# A nanobody against a citrus prolamin-like protein

The starting design is a nanobody that lays all three of its binding loops, CDR1, CDR2 and CDR3, across a largely helical face of a prolamin-like domain-containing protein from Citrus.

Target sequence: MLNPMNSHFRRRQLTSIFYKKCTKKMTSDCSENIFVYMFDDVEVNRTCCLELVQMGEACHFALVENVFSSPVYKANANSGLLRSRNLWNQCAILADEYD

Starting nanobody: QVQLVESGGGPVEAGGSLRLSCAASGRTSSILDLAWFRQAPGKEREFLSVLSWKGGTTSIADSVKGRFTMSRDPAKITVYLQMNGLKPEDTAVYYCAAATFPQGLFPDDPEGYDDWGQGTQVTVSS

The two are predicted to dock like this:
């Protein structure tokens, strides 16, 4: 069992550094487009799908899980996580078709 | 770009109250999170509160929970910080910040915010 003070503080700092690096892999226009998709019936355009895939699956799901675990967004987690998974699958197929 | 303008600061006696405002203008349609920070002389910038604009939900830092409340004007892009029970330790420049990416579990990292206001000074006398 991890030391609570050491493991919690260090894990939060490392997780924060990783997630902030992930946010810098995407333009603000595309991060907005993708995030709004998780709430509404908007399309994610082709450019933003390609940015998402280039950012990578690990970053995508880490960012999504972080956002929907937060107090300000967790009420939407069930729908948001499902839509984020569907989006990744759609964009990954699109990226393969044009490689 | 988003321009943020804080107001409502000033001198106040210990135990008093102030309400800060932050008005956003410019390209405001893409704002997802708005936050309040403060910076006391010789100290690092301290997170106080974040509001998710989409849902209107707020989160308050533990250090000021029970004394400070964040809110918004639903008719425009304006957020408020209501500060009650002020102490000399609350003396600082208070900043508003905006992000076009949701902050998640890390609203306290200033690098997550794209635009910042100029700040408003709060001075609490003992």
């Amino acid at each position: 069992m991890l030391n609570p003070m050491n493991s919690h503080f260090r894990r939060r700092q490392l997780t924060s550094i990783f997630y902030k690096k992930c946010t810098k892999k995407m333009t603000s226009d595309c991060s907005e487009n993708i995030f709004v998709y998780m709430f509404d019936d908007v399309e994610v355009n082709r450019t933003c799908c390609l940015e998402l895939v280039q950012m990578g699956e690990a970053c995508h799901f880490a960012l999504v899980e972080n956002v929907f675990s937060s107090p300000v967004y967790k009420a939407n987690a069930n729908s948001g996580l499902l839509r984020s998974r569907n989006l990744w699958n759609q964009c990954a197929i699109l990226a393969d078709e044009y490689d | 770009q988003v321009q943020l303008v804080e107001s409502g600061g000033g001198p106040v006696e210990a135990g008093g109250s102030l309400r800060l405002s932050c008005a956003a203008s410019g390209r405001t349609s893409s704002i997802l999170d708005l936050a309040w920070f403060r910076q006391a002389p010789g100290k690092e910038r301290e997170f106080l509160s974040v509001l998710s604009w989409k849902g209107g939900t707020t989160s308050i830092a533990d250090s000021v929970k029970g004394r400070f409340t964040m809110s918004r004007d639903p008719a425009k892009i304006t957020v408020y910080l209501q500060m009650n029970g002020l102490k000399p330790e609350d003396t600082a420049v208070y900043y508003c910040a905006a992000a076009t990416f949701p902050q998640g579990l890390f609203p306290d990292d200033p690098e997550g915010y794209d635009d910042w206001g100029q700040g408003t000074q709060v001075t609490v006398s003992s």

Residues are numbered sequentially along each chain, not by an antibody scheme. Every structure and binding effect here is computed, and none is measured.

CDR1 and CDR2 sit against target F35, F39, V72 and Y73. In CDR3, F101 lies among target T23, S31 and L63, while F106 and D108 meet the helix carrying target R12. All swaps are in the nanobody, and each variant is compared with the baseline, the best design so far.

## CDR3 near target N66 and S28

Q: What does L105G do?

A: Predicted binding is essentially unchanged, so the baseline stays. Leucine rests against target N66, S69 and S70, with backbone hydrogen bonds to R12 and N66. With glycine, the pose shifts, the backbone bonds to target S69, and other residues reach target P71, perhaps offsetting the lost packing.

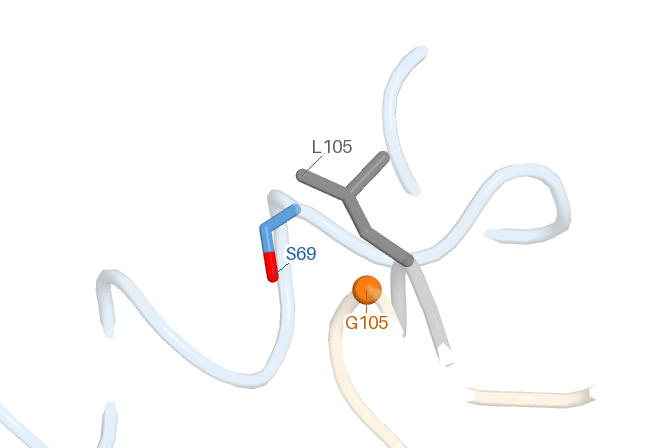
L105G beside target S69, with the old side chain in gray, the new residue in orange and the target in blue. Throughout, dashed lines are the polar contacts of just the one model drawn; the description keeps to bonds found in a majority of the models.

Q: How does G104Q fare?

A: It ranks far worse. G104 only grazes target N66, V67 and S70, and the glutamine variant has no reliable pose. There may be no room for a side chain, or the loop may need glycine's backbone freedom.

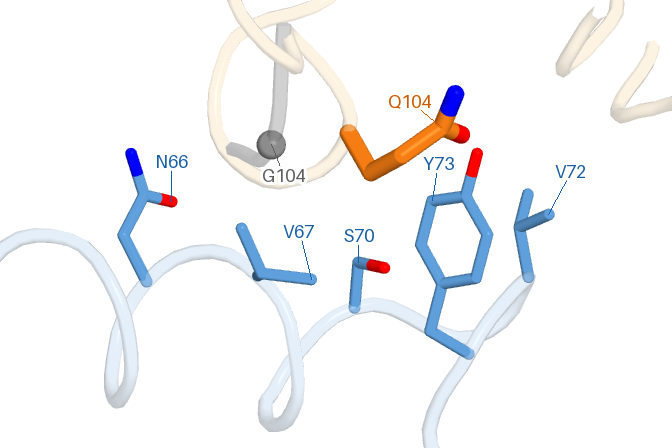
G104Q with target N66, V67, S70, V72 and Y73.

Q: What about T100Y?

A: It ranks about the same and is not kept. Tyrosine leans on target S28 as threonine does and adds a backbone hydrogen bond to target S31, but its ring finds no new packing partner.

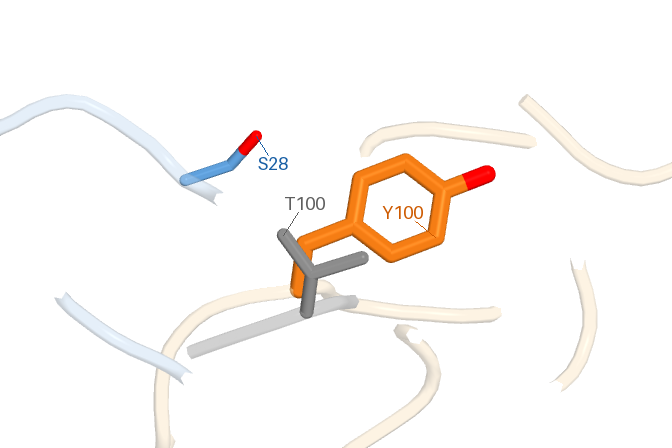
T100Y beside target S28.

Q: What happens with S52F/S59L/L105P?

A: Predicted binding is sharply reduced, and no convincing pose emerges. Phenylalanine lacks the hydroxyl that S52 offers target Y73, proline constrains the backbone near target N66, and S59L adds bulk beside target V72. Any of these could be responsible.

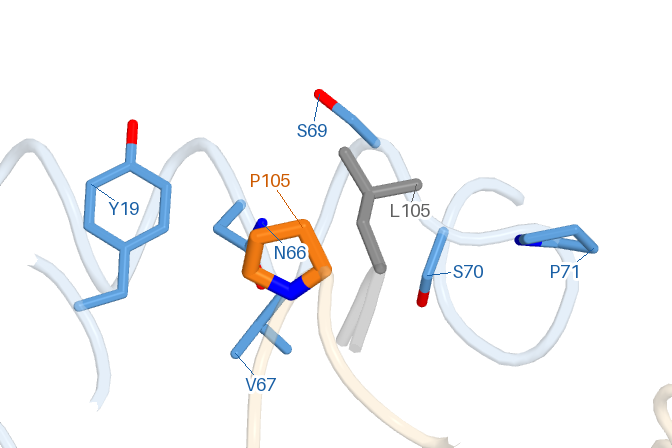
L105P overlaid on the baseline pose, near target N66, S69 and S70.

## Along the target's R12 helix

Q: What is the effect of F106V?

A: It is expected to reduce affinity. F106 spreads across target R12, T15, S16, Y19 and N66, whereas the valine variant cannot be placed with confidence. Valine is hydrophobic too, but probably too short to cover that surface.

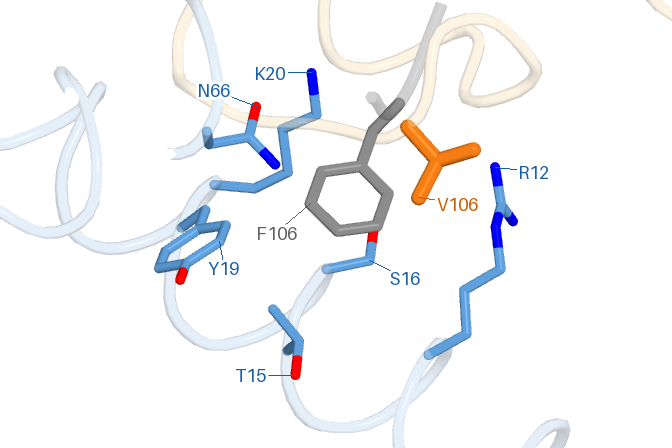
F106V overlaid on the baseline pose, near target R12, T15 and Y19.

Q: And F106S?

A: This variant is predicted to bind far worse, again without a dependable pose. Serine gives up both the ring's size and its hydrophobic character, which may explain the steeper drop.

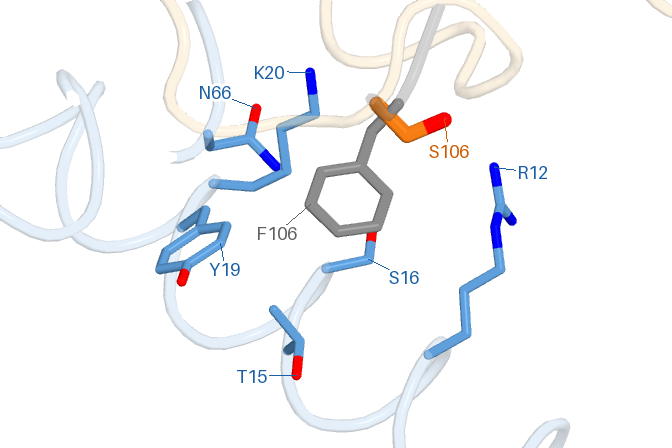
F106S overlaid on the baseline pose, near target R12, S16 and Y19.

Q: How about F106R?

A: It ranks worse, and its pose is uncertain. Arginine is long, but would bring positive charge near target R12 and K20. Together, these swaps suggest that the site prefers a broad, uncharged ring.

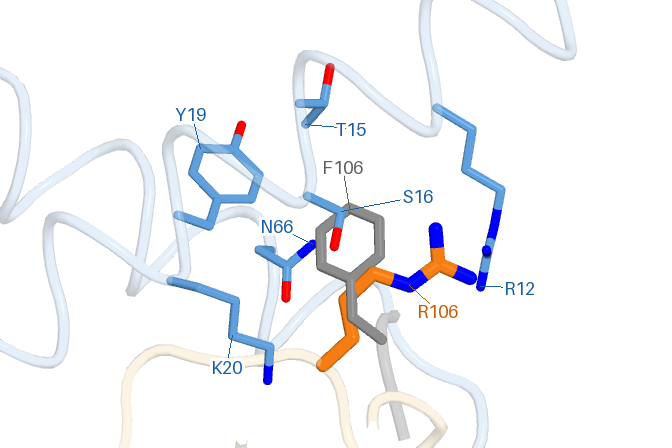
F106R overlaid on the baseline pose, near target R12, Y19 and K20.

Q: What does T57V/L105Y/D109S do?

A: It is predicted to destabilize the complex. The original residues touch target V72, the N66 region and K20, respectively. With no trustworthy pose for the variant, the loss cannot be traced to any one contact.

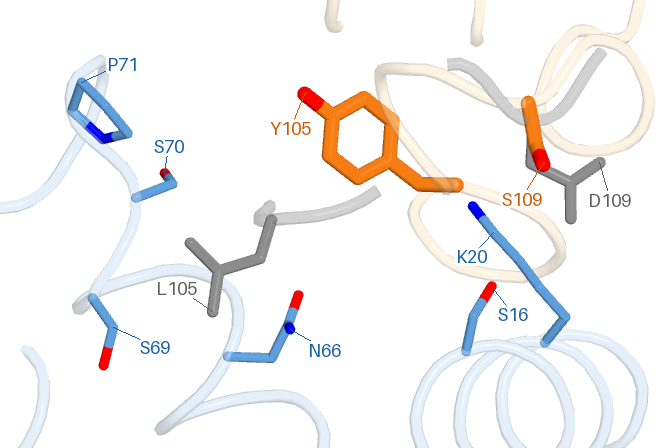
L105Y/D109S overlaid on the baseline pose, near target S16, K20, N66 and S70.

## Around target F39, V72 and Y73

Q: What comes of G55L?

A: Predicted binding is greatly improved, and this becomes the baseline. Glycine makes no lasting contact, while leucine packs against target F39 and Y73. Covering these aromatic rings with a hydrophobic side chain probably drives the gain. Nearby, binder T57 adds a hydrogen bond to the backbone of target V72.

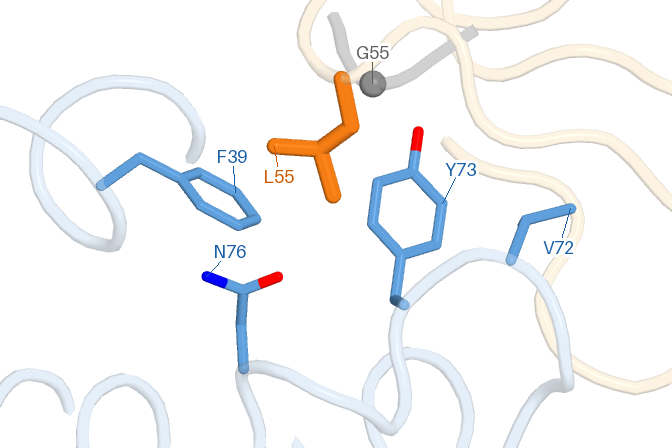
G55L with target F39, V72, Y73 and N76.

Q: How does S30E/D33N/L105V compare?

A: It ranks worse. E30 hardly reaches the target, N33 keeps the hydrogen bond to target Y73 but not the packing, and V105 lies against target Y19 and N66. The pose shifts, and binder K54 leaves target F39 and D40 for E32, which may be a poor trade.

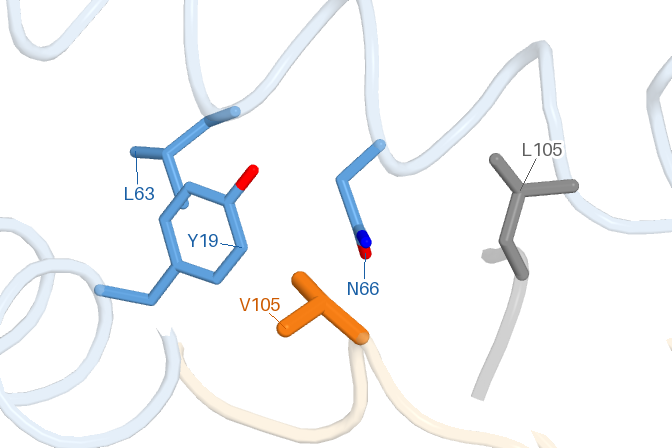
L105V with target Y19, L63 and N66.

Q: What about V50I?

A: The variant is predicted to bind worse. Both side chains merely brush target V72, and binder K54 gains packing on target F35, so the contacts do not explain the result.

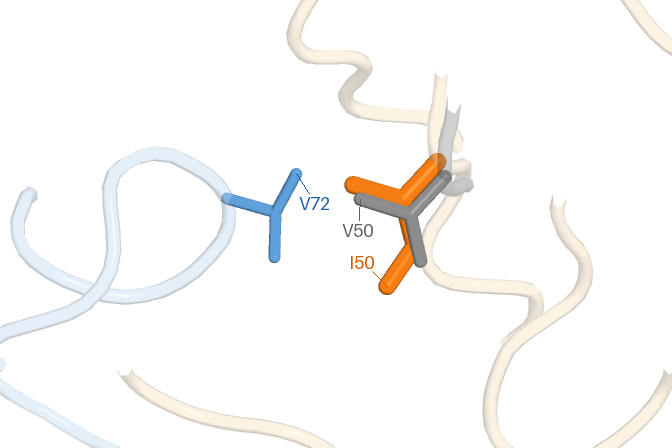
V50I beside target V72.

## CDR3 and the target's helical face

Q: What does D108T change?

A: Predicted binding is reduced. Aspartate forms a salt bridge with target R12, which neutral threonine cannot replace. Binder L105 also loses its backbone hydrogen bond to that arginine, suggesting that the charge pair helps position the loop.

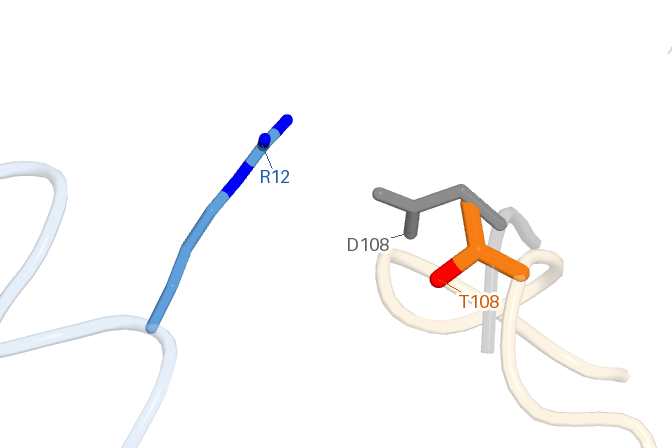
D108T beside target R12.

Q: How does Q103G fare?

A: It is expected to enhance affinity substantially, and joins G55L in the baseline. Glutamine scarcely contacts target N66, and glycine scarcely contacts target T23. Their neighbours rearrange, however: F101 moves from target T23 to E32 and F35, while P102 leaves target F35. Glycine may let the loop settle into a less strained shape.

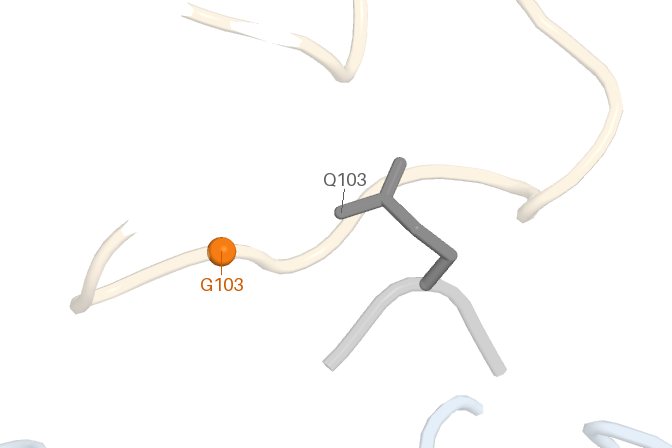
Q103G, with the earlier binder overlaid on the new pose.

Q: What happens with S30N/K54R/P102F?

A: It ranks far worse. N30 gains a hydrogen bond to target D29, and R54 keeps the salt bridge with target D40. Where proline rests on target T23 and S28, F102 reaches a largely hydrophobic pocket of target S31, I34, F35, M38, L63 and V67. Binder F101 is displaced from target S28, E32 and F35, but the contacts do not clearly account for so large a loss.

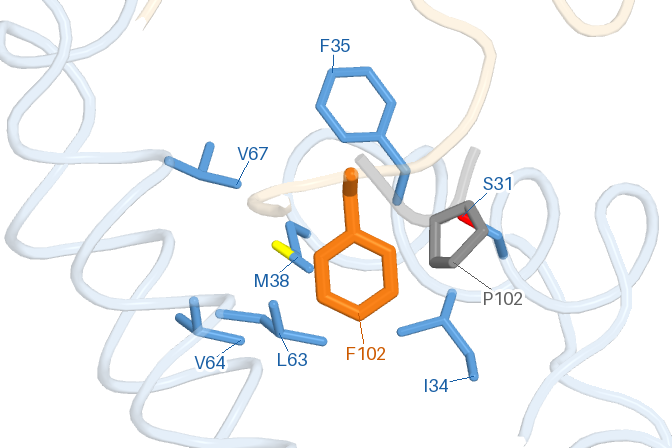
P102F with target S31, I34, F35, M38, L63 and V67.

Q: And P102F alone?

A: Predicted binding is strongly reduced. Here the ring touches only target T23 and L63, while binder F101 loses target S28 and binder L105 loses target K20. The loop may be giving up proline's rigidity for little in return.

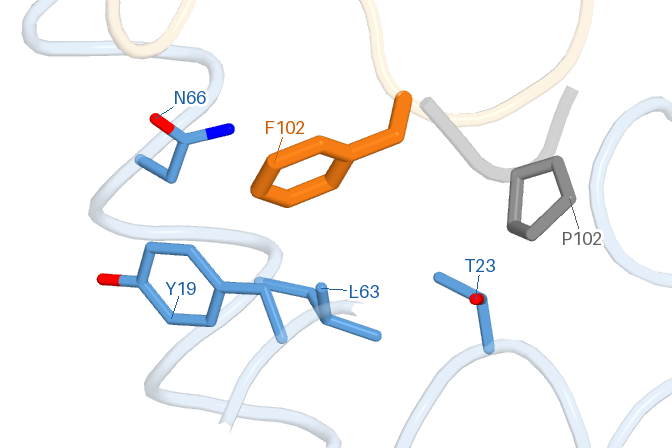
P102F with target Y19, T23, L63 and N66.

Q: What does L32I/P102F/L105G do?

A: It is predicted to stabilize the complex, and all three swaps enter the baseline. I32 keeps the packing on target F35 and adds a backbone hydrogen bond to target Y73. F102 fills the pocket around target I34 and M38. G105 trades leucine's packing, by now on target S16 and K20, for a backbone hydrogen bond to target N66. Binder R27 and S29 also engage target E32.

Filling the pocket cannot be the whole explanation, since S30N/K54R/P102F does that too. Glycine at 105 may help the loop accommodate the ring, or I32 may help seat CDR1, but no single swap can take the credit.

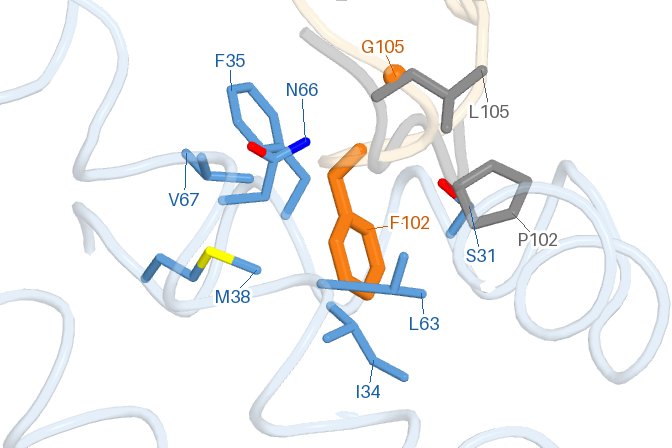
P102F/L105G with target I34, F35, M38, L63, N66 and V67.

Q: What is the effect of G103N?

A: This variant is predicted to bind much worse. In the baseline, G103 makes a backbone hydrogen bond to target N66. Asparagine holds no steady contact, and binder F101 loses target T23 and M26. As with glutamine here, a side chain seems to hinder the loop's preferred shape.

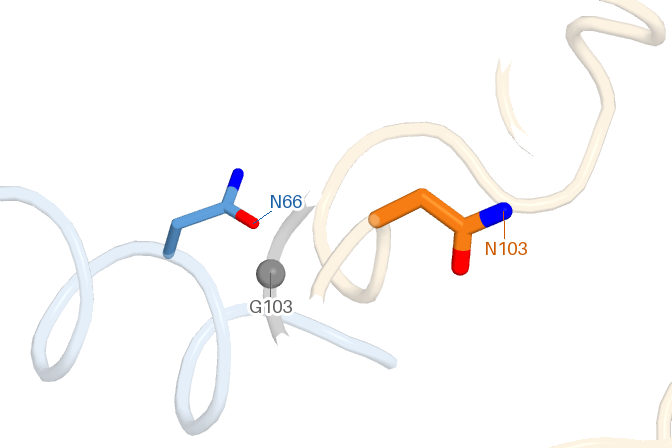
G103N beside target N66.

Q: How does S52K/F101Y/D109G compare?

A: It ranks far worse, with no reliable pose. The swaps replace serine's small hydroxyl group beside target Y73 with a long charged chain, add a polar group to the ring against target M26 and L63, and remove the aspartate that bonds to target S16. Their effects cannot be separated.

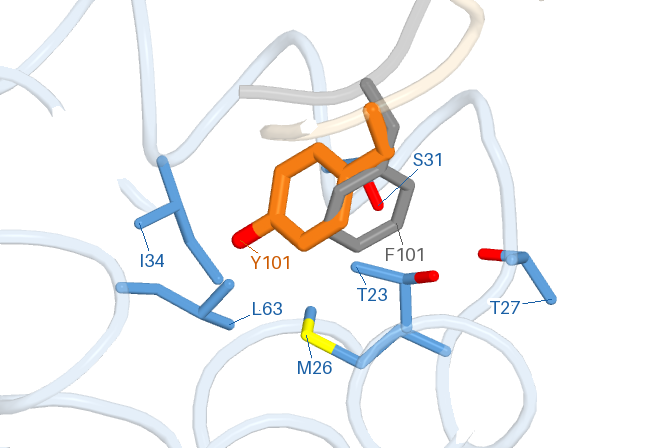
F101Y with target T23, M26, S31 and L63.

Q: What comes of S30R/G105L/D108T?

A: It is expected to reduce affinity greatly. R30 gains a salt bridge with target D29, but binder R27 loses its bonds to target S28 and E32. L105 packs against target Y19 and N66 in place of glycine's hydrogen bond. T108 drops the salt bridge with target R12, a likely contributor because D108T also ranks worse alone.

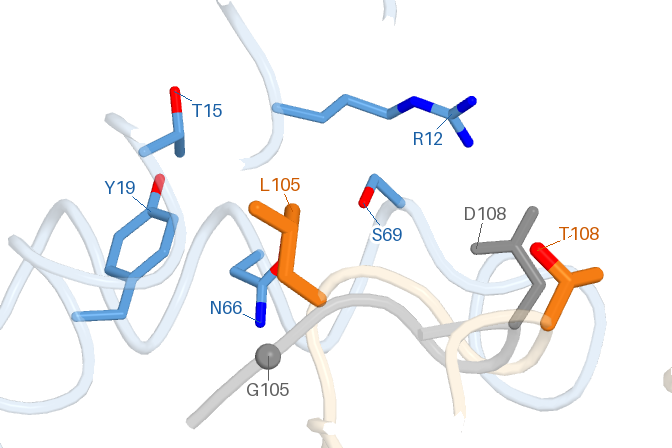
G105L/D108T with target R12, T15, Y19, N66 and S69.

## The whole interface

The best design carries L32I/G55L/P102F/Q103G/L105G. It ranks far better than the start, and its interface is predicted with confidence.

Final nanobody: QVQLVESGGGPVEAGGSLRLSCAASGRTSSIIDLAWFRQAPGKEREFLSVLSWKLGTTSIADSVKGRFTMSRDPAKITVYLQMNGLKPEDTAVYYCAAATFFGGGFPDDPEGYDDWGQGTQVTVSS

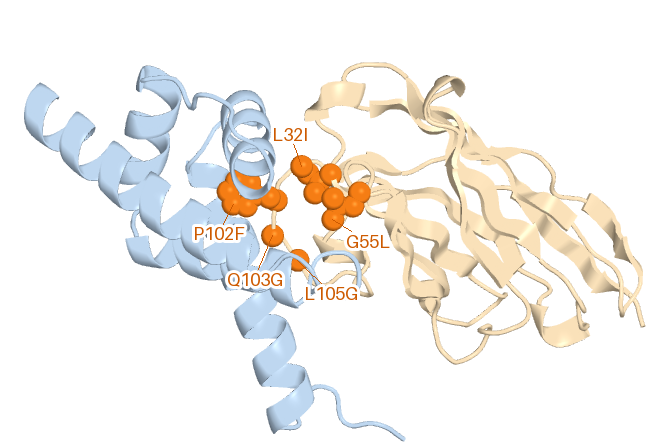
The final complex, with the target in pale blue, the binder in pale orange and the changed side chains as orange spheres.

The predictions favor hydrophobic cover for the target's aromatic residues: leucine at binder position 55 against F39 and Y73, an aliphatic side chain at 32 against F35, and phenylalanine at 106 against Y19. Binder F101 covers target M26 and L63. F102 fills the adjoining pocket, but is favored only in the variant that also brings I32 and G105.

Around this core, the modelled interface pairs opposite charges. Binder D108 with target R12 has the most direct support, while binder K54 meets target D40 and binder R27 meets target D29 and E32. Within CDR3, glycine is favored at 103 and 104, probably for the loop shape it allows.

The predictions argue against adding side chains at those glycines, putting a small or positively charged residue at 106, removing the charge at 108, or introducing F102 on its own.